# Design review: a minibinder for a Pseudomonas aeruginosa Hpt domain

The starting design is a 94-residue minibinder that lays its first and third helices against a helical face of an Hpt domain-containing protein from Pseudomonas aeruginosa. All structures here are modeled, so every effect on binding is a prediction and not a measurement.

Target sequence: LNQKRLQRMGAEKIHEWLILFKQHALPLLDEIDIARASQDNEKIKRAAHQLKSSCSSLGMRSASQQCAQLEQQPLSAPLPHEEITRSVAALEAWLIRKT

Starting design: MSEEEREEEEEEEYDWLYDQLDFAYDPVKRYASKARKSGSGDIEREFRKLLKLIQRVKDSDYDPEEIEKALDRITKEALRLIRKLQKAERRRRR

Backbone model:
């Protein structure tokens, strides 16, 4: 996580962006699952590209890098689902620790 | 701090803010299409006005503080419109 950007945004903005991220990212993850099963290379690349930007915007550096790998190797790269889930949990924990 | 480090930090700040604008654009566009498909033309028009605002900010000469203020308004409006569409969709399912 990019701590400098998180502190600049503050808890309220992070909360709002996380809500929007969940609305956007969950459908894209589902699209990747479907496209991977059907070996639809171009659909995986498009979804991964959008996820990469979304992860970067929230400072989810590792997840963004995994999305970039998936964009380059859509049929063979590891899927980012677990890393995204972990990063969201970390952001939610960060929001709770506000004192 | 060297001048190169300062310039890199400023460029990274603009890059990050533009990443946020791009991120906001995608779900708003998706929801505009969803609103059209569900028969909510008034809500679609509101989403498309928001898309135009995002593009104007991207094309602007705004400094980082001005972009951040615009992003705050954009995010709040996007969430408001999403809730409005969800409410309208539930009424039609009756």
């Amino acid at each position: 996580l990019n701590q400098k950007r998180l502190q600049r945004m503050g808890a309220e903005k992070i909360h709002e962006w996380l809500i929007l991220f969940k609305q956007h990212a969950l459908p894209l993850l589902d699209e990747i699952d479907i496209a991977r099963a059907s070996q639809d290379n171009e659909k995986i690349k498009r979804a991964a590209h959008q996820l990469k930007s979304s992860c970067s915007s929230l400072g989810m550096r590792s997840a963004s890098q995994q999305c970039a790998q998936l964009e380059q190797q859509p049929l063979s790269a590891p899927l980012p689902h677990e890393e995204i889930t972990r990063s969201v949990a970390a952001l939610e924990a960060w929001l709770i620790r506000k004192t | 701090m060297s001048e190169e480090e300062r310039e890199e930090e400023e460029e990274e700040e603009y890059d990050w803010l533009y990443d946020q604008l791009d991120f906001a654009y995608d779900p708003v566009k998706r929801y505009a299409s969803k609103a059209r498909k569900s028969g909510s033309g008034d809500i679609e028009r509101e989403f498309r006005k928001l898309l135009k605002l995002i593009q104007r900010v991207k094309d602007s000469d705004y400094d980082p503080e001005e972009i951040e203020k615009a992003l705050d308004r954009i995010t709040k409006e996007a969430l408001r419109l999403i809730r409005k569409l969800q409410k309208a969709e539930r009424r039609r399912r009756r």

On the binder's first helix, Phe23 nestles among target Trp17, Leu20, Phe21 and His24, while Trp16 lies against target Arg5, Arg8 and Met9. The third helix covers target Glu16, Trp17 and Ile19. Each step changes the baseline, the best design so far. Replaced residues are always the binder's, and target residues are labeled as such.

## 1. Positions 23, 72 and 76

Glutamate goes in place of Phe23, asparagine in place of Asp72 and histidine in place of Lys76. Phe23 fills the aromatic pocket, Asp72 sits near the like-charged target Glu16, and Lys76 pairs with target Glu12 and Glu16.

In the model, these replacements impair binding. No reliable pose emerges. Burying a charge in the pocket is a plausible cause, though it is not tested alone.

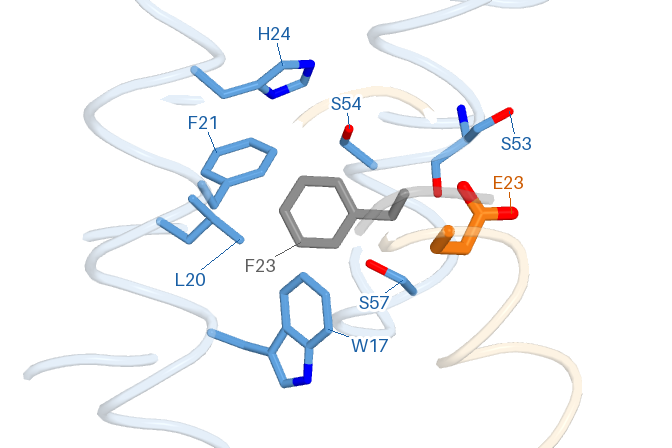
Glutamate in place of Phe23 near target Trp17, Leu20, Phe21 and His24, with the old side chain gray, the new one orange and target residues blue. Only one of the repeated predictions is pictured each time, with dashes for its possible hydrogen bonds; the description keeps to bonds found in a majority of the models.

## 2. Positions 12, 23 and 30

This step puts lysine in place of Glu12, glutamine in place of Phe23 and asparagine in place of Arg30. Glu12 grazes target Arg5, Phe23 occupies the pocket, and Arg30 pairs with target Glu31.

Predicted binding is weaker than the baseline's. The pose is again uncertain, suggesting that even a neutral polar group suits the pocket poorly, although Lys12 may also repel the target's arginines.

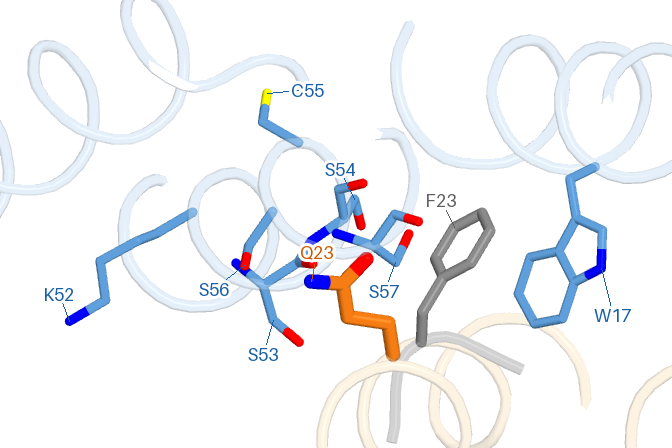
Glutamine in place of Phe23, overlaid on the earlier pose near target Trp17, Ser54 and Ser57.

## 3. Positions 22, 30 and 31

Glutamine goes in place of Asp22, valine in place of Arg30 and threonine in place of Tyr31. The originals respectively brush target Ser53, pair with target Glu31 and hydrogen-bond to target Gln23.

The computed verdict is neutral, so the baseline stays. Gln22 still brushes the serine, while Val30 and Thr31 make no lasting contact. The lost polar links seem dispensable.

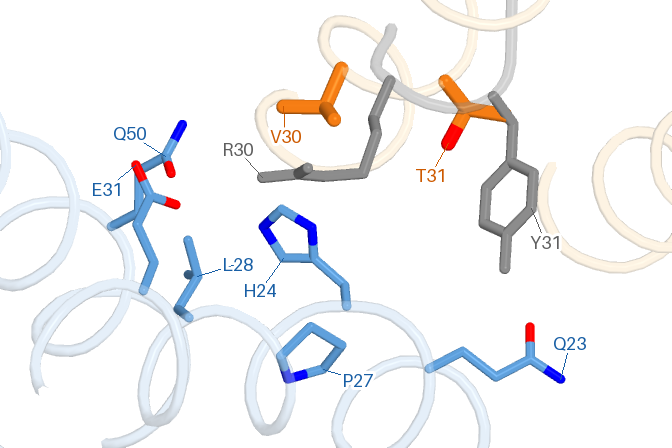
Valine in place of Arg30 and threonine in place of Tyr31, near target Gln23 and Glu31.

## 4. Position 27

Alanine goes in place of Pro27, which rests on target Leu20 and His24.

In this model the binder is better at binding, and the variant becomes the baseline. Ala27 keeps the histidine contact, and binder Glu68 gains a salt bridge to target Lys13. Proline interrupts helical hydrogen bonding, so alanine probably lets the helix settle better.

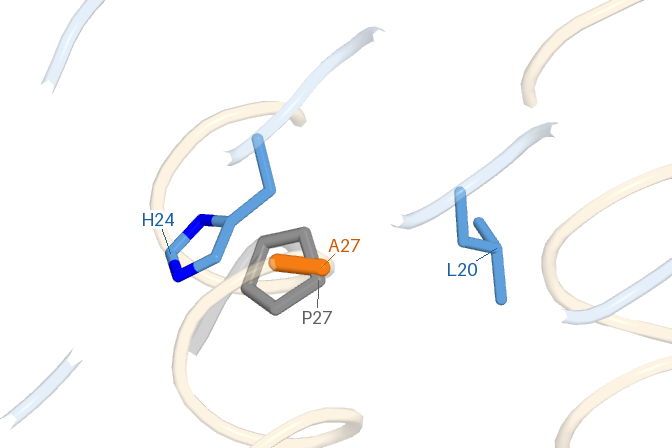
Alanine in place of Pro27, beside target Leu20 and His24.

## 5. Positions 26, 31 and 72

The replacements are serine in place of Asp26, glutamine in place of Tyr31 and glutamate in place of Asp72. The old residues touch target Gln50, Gln23 and Lys13 respectively, the last through a salt bridge.

Computationally this looks like an upgrade, and all three carry forward. Ser26 and Gln31 make only glancing contact, Glu72 lies against target Lys13, and binder Arg30 gains a hydrogen bond to target His24. These contacts do not clearly explain the gain.

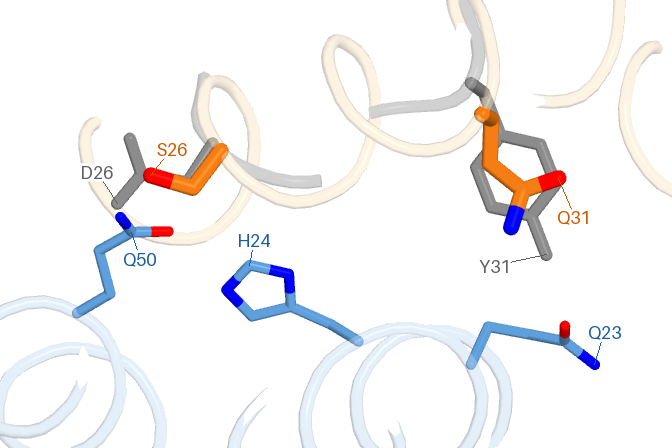
Serine in place of Asp26 and glutamine in place of Tyr31, near target Gln23, His24 and Gln50.

## 6. Positions 16, 18 and 20

Glutamine goes in place of Trp16, lysine in place of Tyr18 and leucine in place of Gln20. Trp16 covers target Arg5, Arg8 and Met9 and hydrogen-bonds to the target Ser57 backbone. Tyr18 has no stable contact, and Gln20 meets target Trp17 and Ser57.

The predicted interaction is stronger, making this the baseline. Gln16 keeps the backbone bond and adds one to target Arg8, binder Leu20 also reaches target Met9, and Lys18 stays clear. Binder Glu12 and Asp19 now pair with target Arg5. Better matching of polar and greasy surfaces may explain the shared gain.

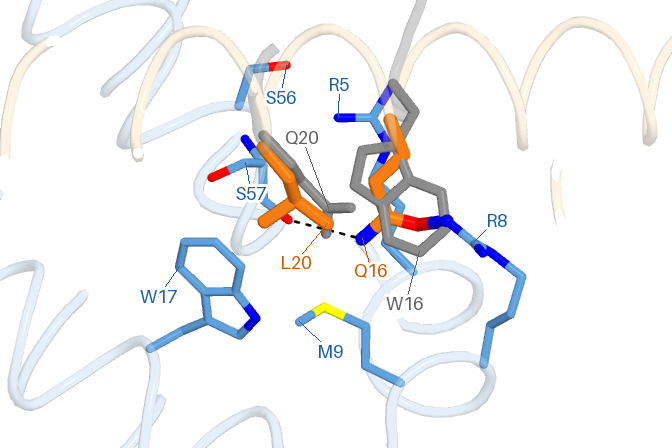
Glutamine in place of Trp16 and leucine in place of Gln20, near target Arg8, Met9, Trp17 and Ser57.

## 7. Positions 16, 27 and 31

This step tries phenylalanine in place of Gln16, threonine in place of Ala27 and alanine in place of Gln31. Gln16 bonds to target Arg8 and Ser57, Ala27 touches target Leu20 and His24, and Gln31 skims target Gln23.

Modeled binding appears severely impaired. Phe16 cannot make either hydrogen bond, a likely cost that Thr27's new bond to target His24 does not offset. Ala31 loses contact.

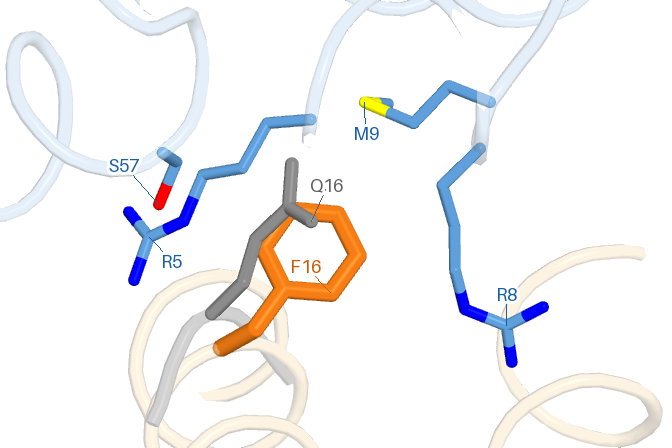
Phenylalanine in place of Gln16, near target Arg5, Arg8, Met9 and Ser57.

## 8. Position 76

Aspartate goes in place of Lys76, which forms a salt bridge with target Glu16.

Predicted binding strength falls below the baseline's. Asp76 sets a negative charge beside that glutamate, presumably turning attraction into repulsion.

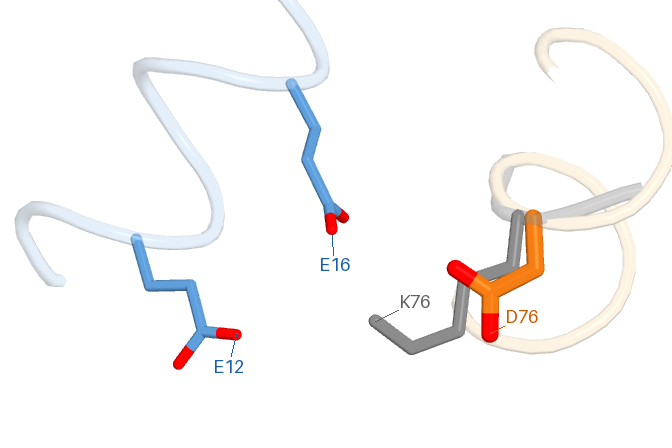
Aspartate in place of Lys76, near target Glu12 and Glu16.

## 9. Positions 12, 16 and 23

Valine goes in place of Glu12, asparagine in place of Gln16 and leucine in place of Phe23. The originals supply the salt bridge to target Arg5, the bonds to target Arg8 and Ser57, and the pocket packing.

The computed verdict is a loss. Val12 loses contact, the shorter Asn16 makes neither bond, and Leu23 misses target Leu20 and Ser54. Any of these could contribute.

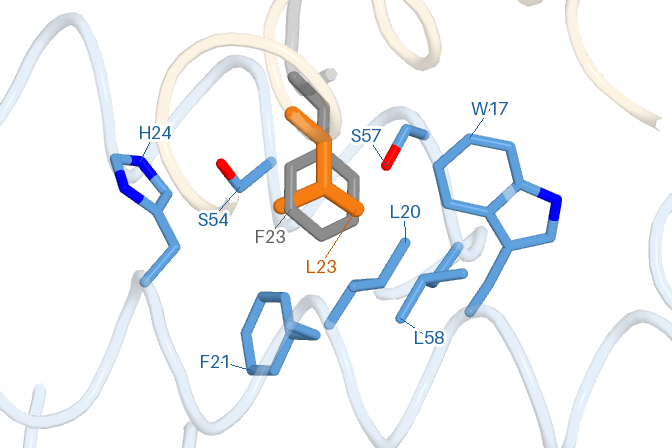
Leucine in place of Phe23, among target Trp17, Leu20, Phe21 and His24.

## 10. Position 24

Lysine goes in place of Ala24, which sits against target Trp17.

The model leaves the binder far worse at binding. No dependable pose remains, probably because a long, charged side chain cannot fit where a methyl group meets the ring.

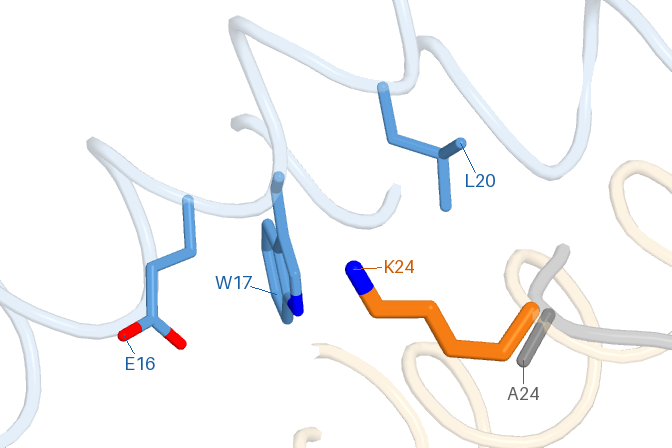
Lysine in place of Ala24, near target Glu16, Trp17 and Leu20.

## 11. Position 86

Arginine goes in place of Gln86, which only grazes target Gln23.

In simulation this looks like a wash, and it is not kept. Arg86 hydrogen-bonds to that glutamine, but a bond at the rim probably adds little over one to water.

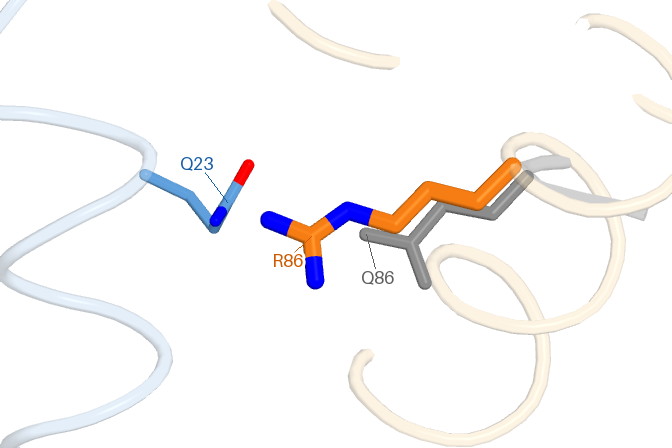
Arginine in place of Gln86, beside target Gln23.

## 12. Positions 16, 23 and 27

The replacements are glutamate in place of Gln16, methionine in place of Phe23 and threonine in place of Ala27. Gln16 bonds to target Arg8 and Ser57, while the other two flank target Leu20 and His24.

The predicted interaction is much weaker. Glu16 in the binder pairs with target Arg5 and Arg8 but loses the backbone bond, and binder Glu12 and Asp19 lose their bridges. Met23 misses target Trp17, and Thr27 misses target His24. Added charge apparently cannot make up for these losses.

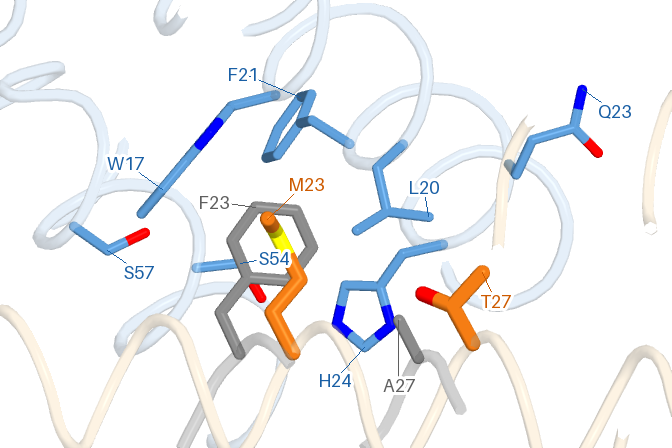
Methionine in place of Phe23 and threonine in place of Ala27, near target Trp17, Leu20 and His24.

## 13. Positions 26, 30 and 75

Asparagine goes in place of Ser26, alanine in place of Arg30 and glycine in place of Thr75. Ser26 touches target Gln50, Arg30 spans target Pro27, Leu28 and Glu31, and Thr75 meets target Glu16 and Trp17.

Modeled binding appears essentially unaffected, and the baseline stands. Asn26 keeps its contact, while Ala30 and Gly75 give up most or all of theirs. Binder Lys76 also loses its salt bridge, hinting that repulsion mattered more than the missing bridge in step 8.

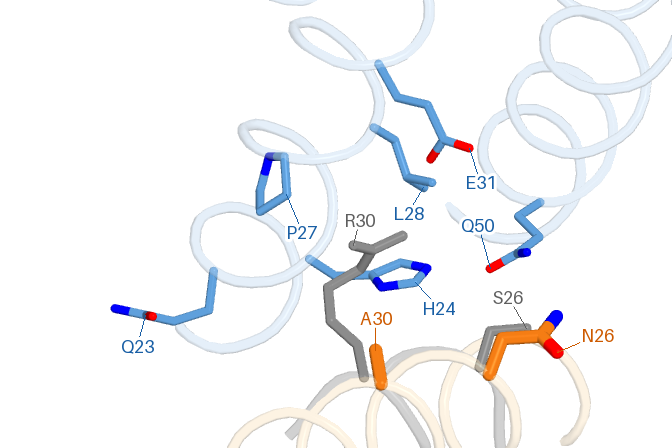
Alanine in place of Arg30 and asparagine in place of Ser26, near target Pro27, Leu28, Glu31 and Gln50.

## 14. Position 12

Aspartate goes in place of Glu12, which pairs with target Arg5.

Predicted binding strength rises, giving a new baseline. Asp12 bridges both target Arg5 and Arg8, and binder Phe23 now reaches target Leu58. The shorter side chain seems to position its charge better between the arginines.

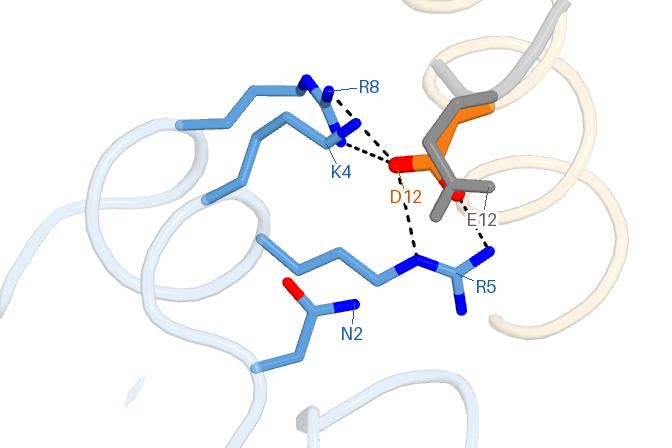
Aspartate in place of Glu12, beside target Arg5 and Arg8.

## 15. Positions 20, 27 and 31

Lysine goes in place of Leu20, serine in place of Ala27 and alanine in place of Gln31. Binder Leu20 lies on target Met9, Trp17 and Ser57, Ala27 on target Leu20 and His24, and Gln31 just reaches target Gln23.

The computed verdict is a large loss. Lys20 keeps the same neighbors, Ser27 retains only the histidine, Ala31 loses contact, and binder Asp12 loses both bridges. A positive charge on a greasy patch near the target's arginines is a likely contributor.

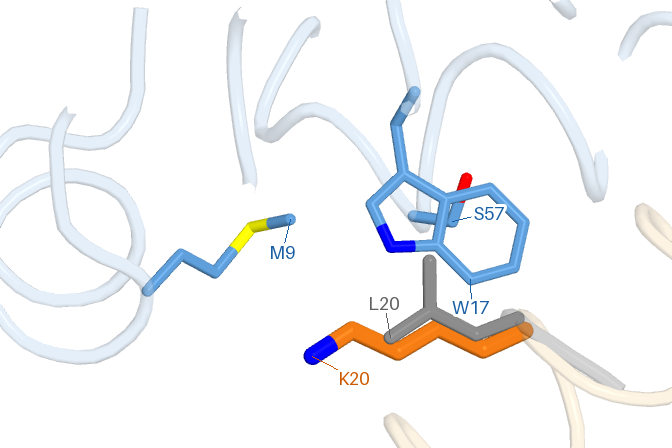
Lysine in place of Leu20, against target Met9, Trp17 and Ser57.

## 16. Positions 9, 16 and 27

This step puts aspartate in place of Glu9, alanine in place of Gln16 and tyrosine in place of Ala27. Glu9 touches target Lys4, Gln16 bonds to target Arg8 and Ser57, and Ala27 fits against target Leu20 and His24.

The binder is predicted to be far worse at binding. Its pose is unresolved, but lost hydrogen bonds at 16 and crowding at 27 are both plausible causes.

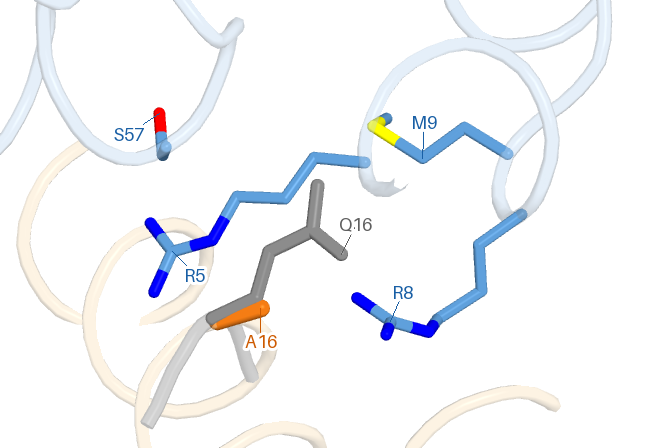
Alanine in place of Gln16, overlaid on the earlier pose near target Arg5, Arg8, Met9 and Ser57.

## 17. Positions 16, 20 and 30

Tyrosine goes in place of Gln16, alanine in place of Leu20 and lysine in place of Arg30. The originals bond to target Arg8 and Ser57, cover target Met9 and Trp17, and pair with target Glu31, respectively.

Computationally this looks like a major downgrade. Tyr16 makes neither hydrogen bond and Ala20 touches only the tryptophan. Lys30 keeps the salt bridge, so the first two replacements are the likelier causes.

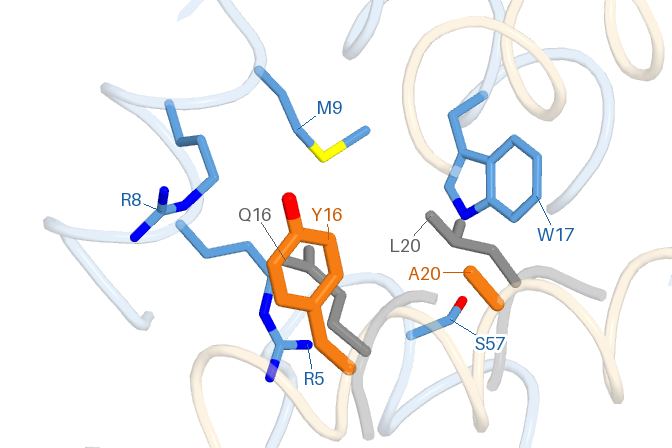
Tyrosine in place of Gln16 and alanine in place of Leu20, near target Arg8, Met9, Trp17 and Ser57.

## The resulting design

The best design comes from step 14 and includes the replacements from steps 4, 5 and 6. Its modeled interface is confident, and its predicted binding is far better than the starting design's.

Final sequence: MSEEEREEEEEDEYDQLKDLLDFAYSAVKRQASKARKSGSGDIEREFRKLLKLIQRVKDSDYDPEEIEKALERITKEALRLIRKLQKAERRRRR

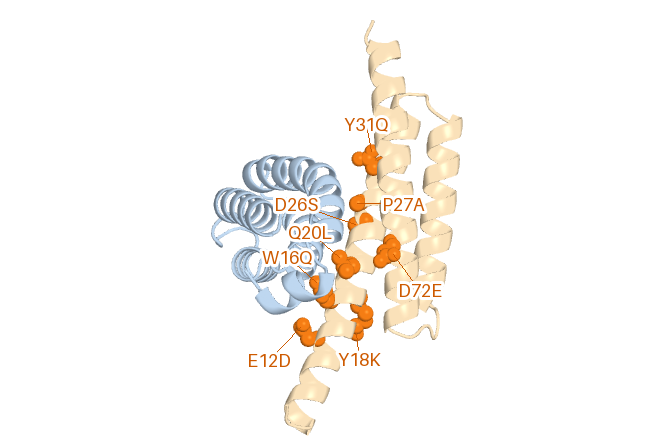
The final complex, with the target pale blue, the binder pale orange and side chains that differ from the start as orange spheres.

## What this target wants

The predictions favor a hydrophobic center around target Trp17, with binder Phe23 in the pocket, Leu20 reaching target Met9, and small alanines at 24 and 27. Beside it, they favor aspartate at 12 for the target's arginines and glutamine at 16, which bonds to both target Arg8 and the Ser57 backbone. Support for positions 16, 20 and 23 comes only from combined replacements.

The models disfavor charge in that center, proline at 27, an acid at 76, and side chains at 16 that give up the backbone bond. Binder positions 22, 26, 30, 31, 75 and 86 appear more tolerant, and extra polar contacts there are expected to add little.